Q: The target is UPF0213 protein YazA from Bacillus subtilis: METNNHFFYVVKCKDNSWYAGYTNDLHKRVKTHNDGKGAKYTKVRRPVELIFAESFSTKREAMQAEYYFKKLTRKKKELYIEEKRNSKEAVYVKAPNEL

The starting nanobody, numbered sequentially, is: QWQLVESGGGLVQAGGSLRLSCTASGRTFSPLLMGWYRQTAGNEREWVAYILSGGFTNYADSVKGRFTISRDNAKNTVYLQMNSLKPEDTAVYYCAAGRIWFPGPMRESDVDSWGQGTPVTVSS

A model of the two together, with the target as the first chain:
């Protein structure tokens, strides 16, 4: 029995363009794209390579992230991913001062 | 955060094998990213391997070909099969989990939850 997995993901296509999507199975979805059975956009731009993924507790949340991301300019998409990377970076003296 | 519980550590002779397990609980969904770090006394933690929910894996160069990471999503459990063990593999092994993934080696900043550690000793 599968756990309840909801992924927002981004692939980089052969032409360096990005495609964002939703899936409950990352490996299967990337394979589907590379088999030419995924989306019209990615079919002609194969191979594609996963460059970002984020899990959410609900399908609604994952699809909202996809919807938001798709509306961004390429520069803002790059900033989104970079901000996600930087916001998780450990800071030696930034430990929370709450209990 | 997930609660992570490791098991499977112990004492083994060089050339031997051990299998570590780590089970995640405490949230309604599985971690996207599960993996292992290890730490020897007086040193920083060293990344060992990770596996995504979708089955993508990556390994540190020092363990490639000897260690295999696998995952049972139904049980929220990750396994590390460690073969051809060397004294240099002696460490406390820590399970790690995260909900965001980036290409390349896993960084400590990518980790949302840590296990308590399970000691592994490889005697010469």
């Amino acid at each position: 029995m599968e756990t309840n997995n909801h992924f927002f993901y981004v692939v980089k296509c052969k032409d360096n363009s990005w495609y964002a999507g939703y899936t409950n199975d990352l490996h299967k979805r990337v394979k589907t794209h590379n088999d030419g059975k995924g989306a019209k956009y990615t079919k002609v731009r194969r191979p594609v390579e996963l460059i970002f993924a984020e899990s959410f507790s609900t399908k609604r949340e994952a699809m909202q992230a996809e919807y938001y991301f798709k509306k961004l300019t390429r520069k803002k998409k790059e900033l989104y991913i970079e901000e996600k990377r930087n916001s998780k970076e450990a800071v030696y003296v930034k430990a929370p001062n709450e209990l | 955060q997930w609660q992570l519980v490791e098991s499977g550590g112990g004492l083994v002779q060089a050339g031997g094998s051990l299998r570590l397990s780590c089970t995640a609980s405490g949230r309604t969904f599985s971690p996207l990213l599960m993996g292992w770090y290890r730490q020897t006394a007086g040193n920083e933690r060293e990344w060992v391997a990770y596996i995504l929910s979708g089955g993508f894996t990556n390994y540190a160069d020092s363990v490639k070909g000897r260690f295999t990471i696998s995952r049972d999503n139904a049980k929220n459990t990750v396994y590390l099969q460690m073969n051809s063990l060397k004294p240099e593999d002696t460490a406390v092994y820590y399970c790690a989990a995260g909900r965001i993934w980036f290409p390349g080696p896993m960084r400590e900043s990518d980790v949302d939850s840590w296990g308590q550690g399970t000691p592994v000793t490889v005697s010469s």

All structures and binding outcomes here are computed predictions, not measurements. What does Trp101→Tyr + Arg107→Glu in the binder's CDR3 do?

A: Predicted binding is far weaker. Trp101 lies against target Leu50, Ile51 and Phe52 and pairs backbones with Ala53, while Arg107 contacts target Arg85. The mutant cannot be placed reliably, and neither substitution can be blamed alone.

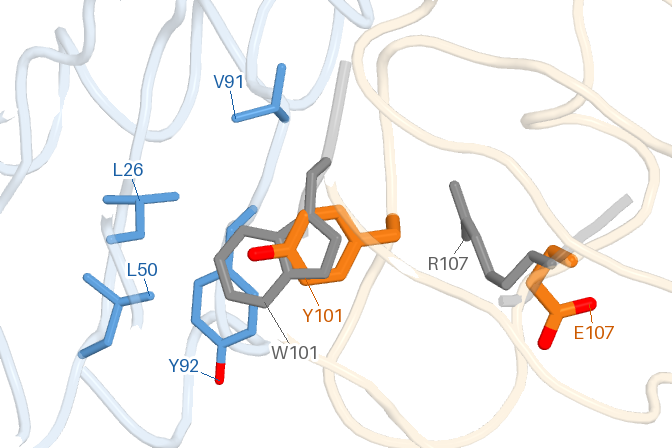
Trp101→Tyr + Arg107→Glu, old binder overlaid on the new pose, with old side chains gray, new ones orange, and target Leu26, Leu50, Val91 and Tyr92 blue. Throughout, dashed lines are the polar contacts of just the one model drawn; a bond that most other predictions lack is treated as absent in the text.

Q: And Arg99→Lys in CDR3?

A: Predicted affinity is essentially unchanged, so the parent stays. Lysine loses the salt bridge to target Glu54 but keeps the backbone hydrogen bonds to Ser55, suggesting the bridge is dispensable.

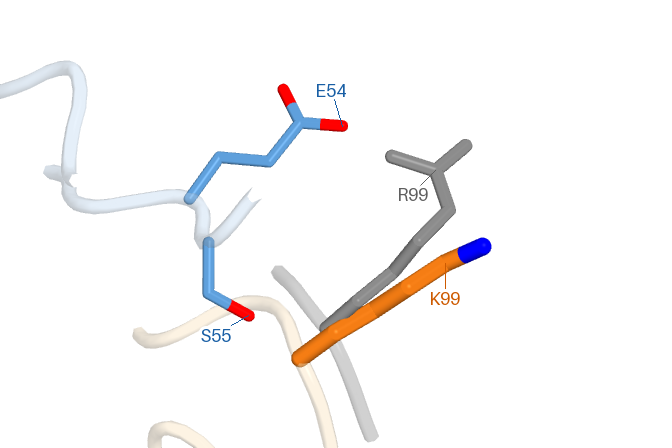
Arg99→Lys beside target Glu54 and Ser55.

Q: What about Phe29→Ala + Leu32→Asn in CDR1?

A: This mutant ranks far lower. In the parent, Phe29 touches target Phe56 and Ser57, and Leu32 touches target Phe7, Ala53 and Glu54. Losing hydrophobic bulk probably hurts, though the new pose is too uncertain to interpret.

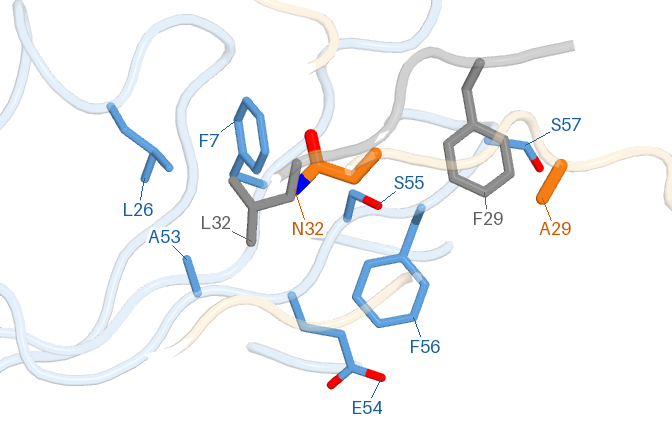
Phe29→Ala + Leu32→Asn near target Phe7, Ala53, Glu54, Phe56 and Ser57.

Q: And Phe29→Ile alone?

A: It is predicted to diminish binding greatly. Isoleucine finds no lasting contact, the binder shifts, and its Leu32 leaves target Phe7, Ala53 and Glu54. A branched aliphatic group apparently cannot replace the flat ring.

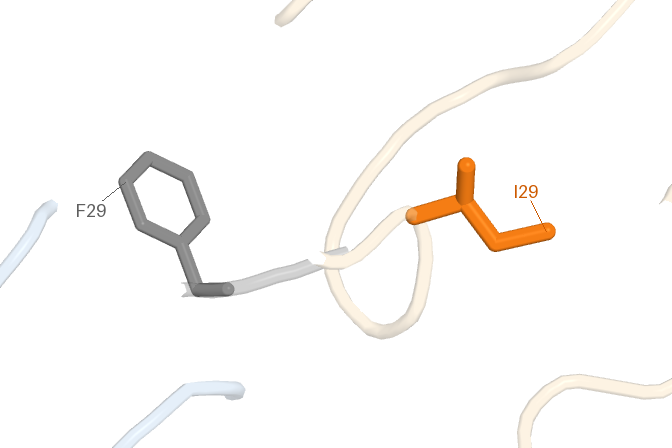
Phe29→Ile, with the old binder overlaid on the new pose.

Q: How does Trp101→Met fare?

A: It ranks about level with the parent and is not kept. Methionine preserves the backbone bond to target Ala53 but, in a shifted pose, trades Leu50, Ile51 and Phe52 for Val93 and Leu99. The new hydrophobic contacts may compensate.

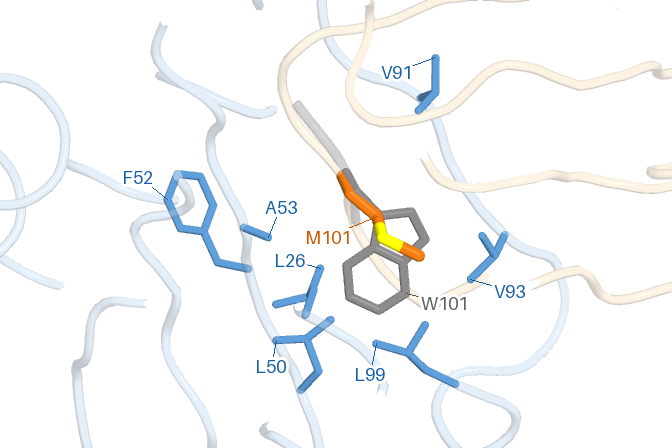
Trp101→Met among target Leu50, Phe52, Ala53, Val93 and Leu99.

Q: What about Phe29→Ile + Phe56→Pro, spanning CDR1 and CDR2?

A: Predicted affinity is lower. Binder Phe56 covers target His27, Val30 and Leu50, whereas proline reaches only His27. The pose shifts and binder positions 29 and 32 disengage again, so Phe29→Ile could account for the loss.

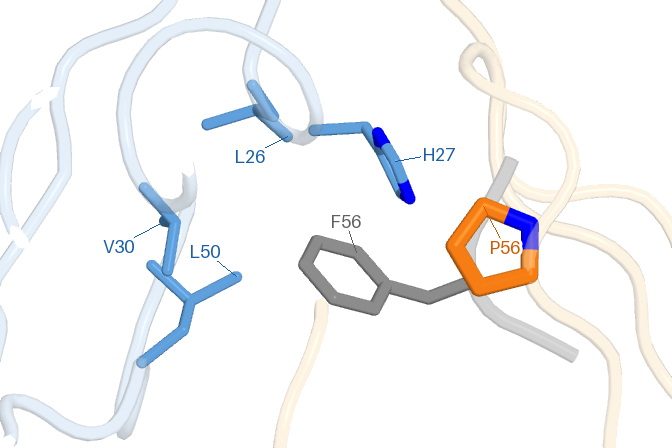
Phe56→Pro beside target Leu26, His27, Val30 and Leu50.

Q: And Glu108→Pro in CDR3?

A: Predicted binding is stronger, and this mutant becomes the parent. The glutamate has no consistent partner, whereas proline rests against target Tyr92, as binder Ser109 now does too. Engaging that aromatic ring plausibly supplies the gain.

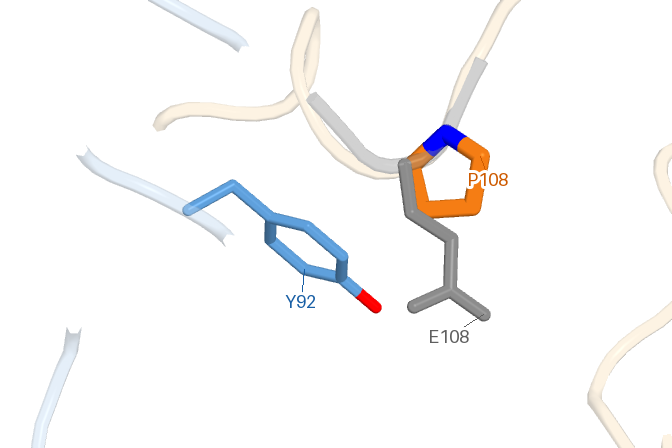
Glu108→Pro beside target Tyr92.

Q: What does Arg99→Lys + Pro103→Gly in CDR3 do?

A: The pair is predicted to boost binding, and both carry forward. Lys99 again gives up target Glu54. Pro103 merely leans on target Ile51, but glycine, which has the amide hydrogen proline lacks, forms a backbone hydrogen bond with it. Binder Pro105 and Asp110 also gain bonds to target Arg85. Since Arg99→Lys was neutral in the earlier parent, glycine is the likelier contributor.

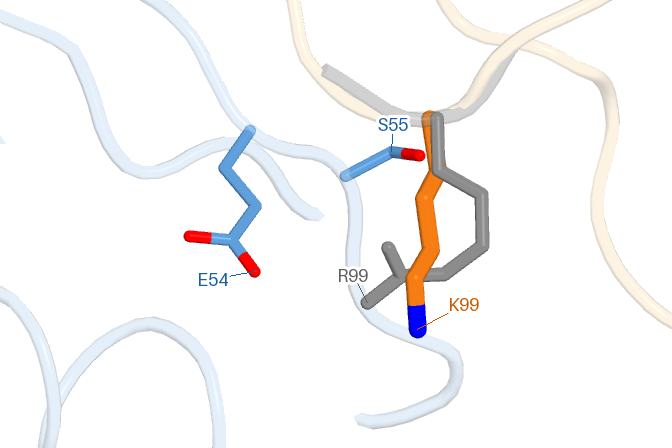
Arg99→Lys near target Glu54 and Ser55.

Q: And Ser30→Trp + Arg107→Lys, in CDR1 and CDR3?

A: Predicted affinity hardly moves, so the parent stays. Ser30 only grazes the target, while tryptophan contacts its Thr3 and Asn5. Lys107 stays against target Arg85 and adds a salt bridge to Glu89. Binder Phe29 loses target Ser55 and Phe56, possibly offsetting these gains.

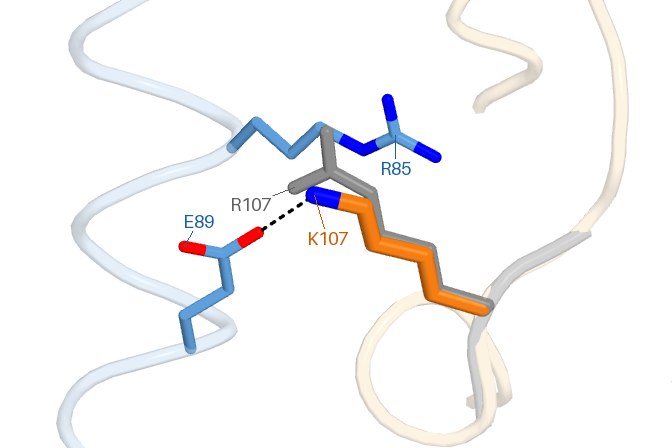
Arg107→Lys beside target Arg85 and Glu89.

Q: How about Thr28→Ser + Leu32→Glu in CDR1?

A: The mutant ranks about the same and is set aside. Position 28 still hydrogen-bonds to target Asn4. Glu32 loses target Phe7, keeps Ala53 and gains a backbone bond to Ser55. New hydrogen bonds from binder Ser30 may balance the lost packing.

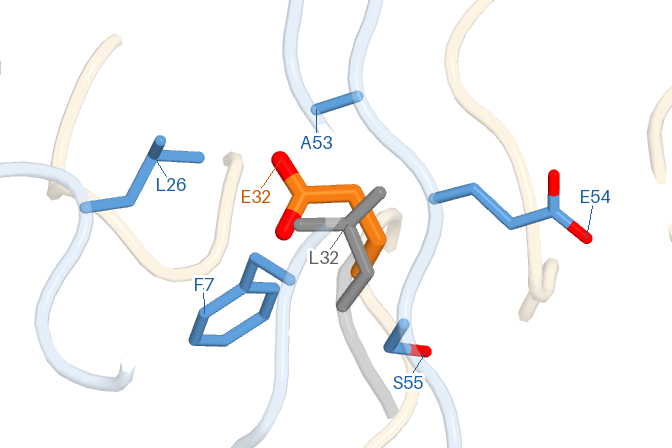
Leu32→Glu near target Phe7, Ala53 and Ser55.

Q: What about Lys99→Arg + Ile100→Asn in CDR3?

A: This is predicted to destabilize the complex severely. Arg99 regains its salt bridge to target Glu54, and Asn100 hydrogen-bonds there too, but isoleucine's contact with target Phe52 disappears. Arginine and lysine were interchangeable earlier, which points to the loss of hydrophobic Ile100.

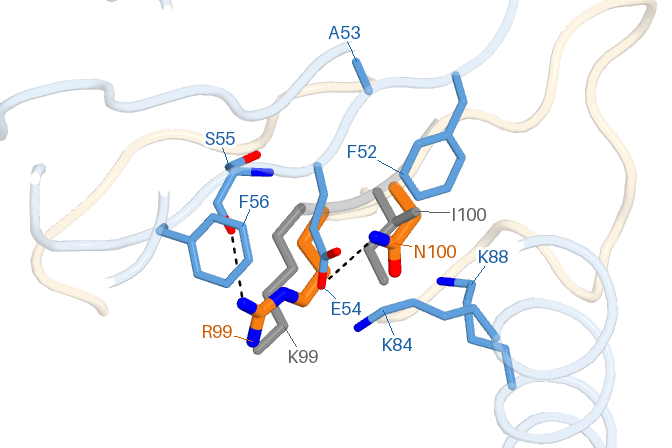
Lys99→Arg + Ile100→Asn among target Phe52, Glu54, Ser55 and Lys88.

Q: And Phe56→Thr + Pro105→Glu, in CDR2 and CDR3?

A: Predicted binding is similar, and the parent stays. Threonine abandons target Leu26, His27, Val30 and Leu50, while Glu105 retains the backbone bond to target Arg85. Binder Gly103 also loses its bond to target Ile51. Some contacts form elsewhere, but they do not clearly explain this tolerance.

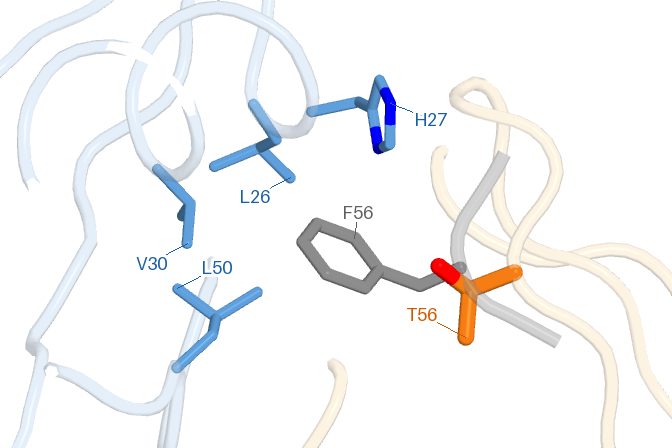
Phe56→Thr with target Leu26, His27, Val30 and Leu50.

Q: What does Arg107→Trp do?

A: It ranks lower. Arginine lies along target Arg85 despite their like charges. Tryptophan scarcely reaches that residue, and binder Pro105 loses its bond to it. A slender, flexible side chain seems to fit better.

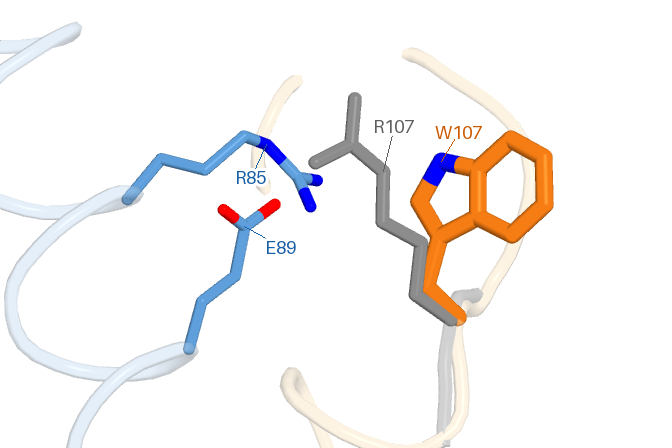
Arg107→Trp near target Arg85 and Glu89.

Q: And Ser30→His + Ser53→Phe, in CDR1 and CDR2?

A: Predicted affinity holds steady, and neither is kept. Histidine turns a glancing contact into packing against target Thr3 and hydrogen bonds with Asn5. Phe53 keeps serine's contact with target Phe7 and adds Asn5. Extra contacts with this N-terminal loop appear to count for little.

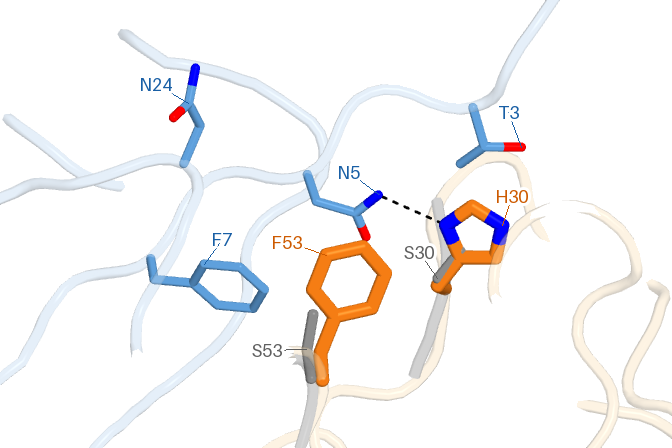
Ser30→His + Ser53→Phe beside target Thr3, Asn5 and Phe7.

Q: How does Thr28→Leu fare?

A: It ranks alongside the parent, which stays. The backbone bond to target Asn4 goes, and leucine only brushes Thr3. Binder Ser30 gains hydrogen bonds nearby, suggesting this edge rearranges easily.

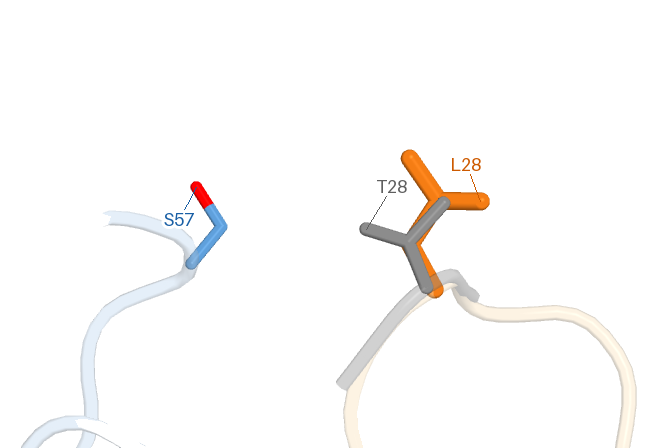
Thr28→Leu with target Ser57.

Q: What about Ser53→Asn + Pro108→Glu?

A: Predicted affinity is slightly higher, making this the parent. Asn53 still touches target Phe7. The restored Glu108 now keeps proline's contact with target Tyr92 and adds a hydrogen bond to it, while framework Gln39 reaches target Leu99. The small gain cannot be assigned to either substitution.

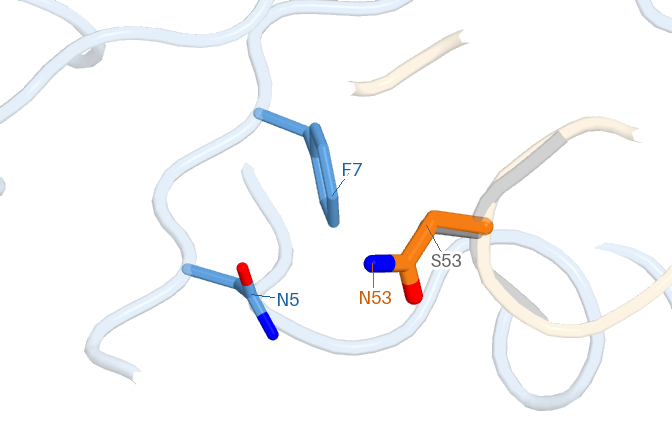
Ser53→Asn beside target Asn5 and Phe7.

Q: And Phe56→Ser + Gly103→Pro?

A: Predicted binding is much weaker. Serine replaces the ring's broad packing with a hydrogen bond to target His27, proline forfeits the backbone bond to target Ile51, and the pose shifts. Similar contact losses were tolerated in the Thr56 mutant, so proline's rigidity may matter, though it is not isolated here.

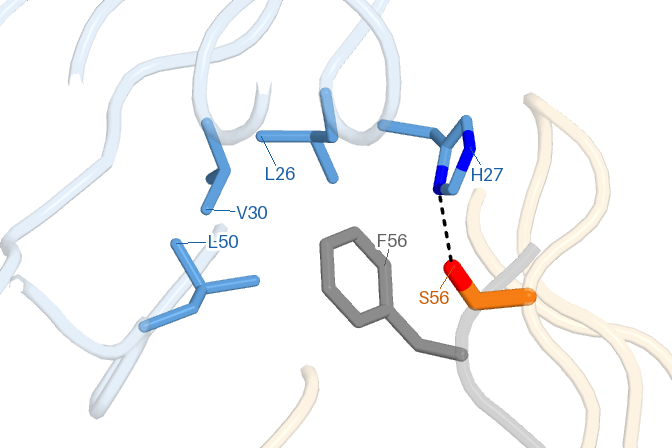
Phe56→Ser near target Leu26, His27, Val30 and Leu50.

Q: What does Phe102→Asn + Gly103→Met do?

A: Predicted affinity is far lower. Phe102 nestles among target Phe52, Lys84, Arg85 and Lys88, whereas asparagine keeps only Phe52 and Arg85. Met103 retains the backbone bond to target Ile51 and touches Glu49. Losing the ring, glycine's flexibility or both could be responsible.

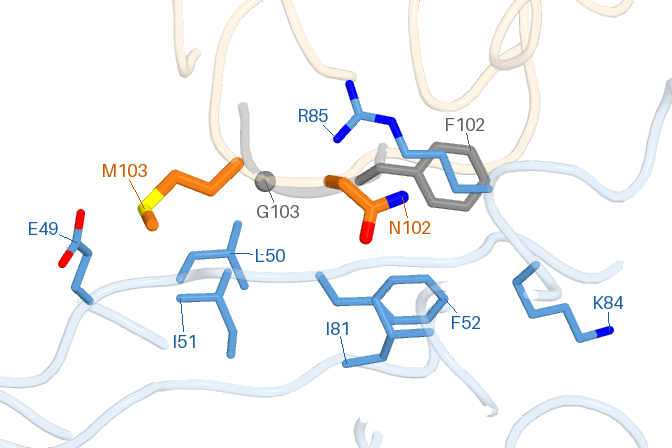
Phe102→Asn + Gly103→Met among target Glu49, Ile51, Phe52, Lys84 and Arg85.

Q: Which design ranks highest overall?

A: The one carrying Ser53→Asn + Arg99→Lys + Pro103→Gly, with position 108 back at glutamate. It ranks far above the start, with a confidently predicted interface: QWQLVESGGGLVQAGGSLRLSCTASGRTFSPLLMGWYRQTAGNEREWVAYILNGGFTNYADSVKGRFTISRDNAKNTVYLQMNSLKPEDTAVYYCAAGKIWFGGPMRESDVDSWGQGTPVTVSS

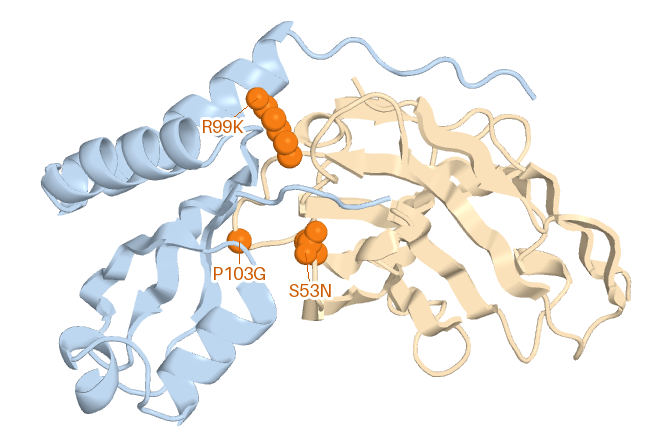
The final complex, target pale blue and binder pale orange, with side chains that differ from the start as orange spheres.

Q: What does this target want from a binder?

A: The predictions favor a CDR3 whose backbone at 99, 101 and 103 pairs with the target strand at Ser55, Ala53 and Ile51, preferably with glycine at 103. They favor hydrophobic Ile100, Trp101 and Phe102 around target Phe52, although methionine is tolerated at 101, and an aromatic Phe29 in CDR1.

Around this core, binder Asp110 and Asp112 form salt bridges with target Arg85 and Lys88, proline or glutamate at 108 meets target Tyr92, and arginine or lysine suits binder positions 99 and 107. Positions 28, 30 and 53 are permissive.

The predictions disfavor isoleucine at 29 and tryptophan at 107. Less certainly, because the evidence comes from paired substitutions, they also argue against asparagine at 100 or 102 and proline at 103.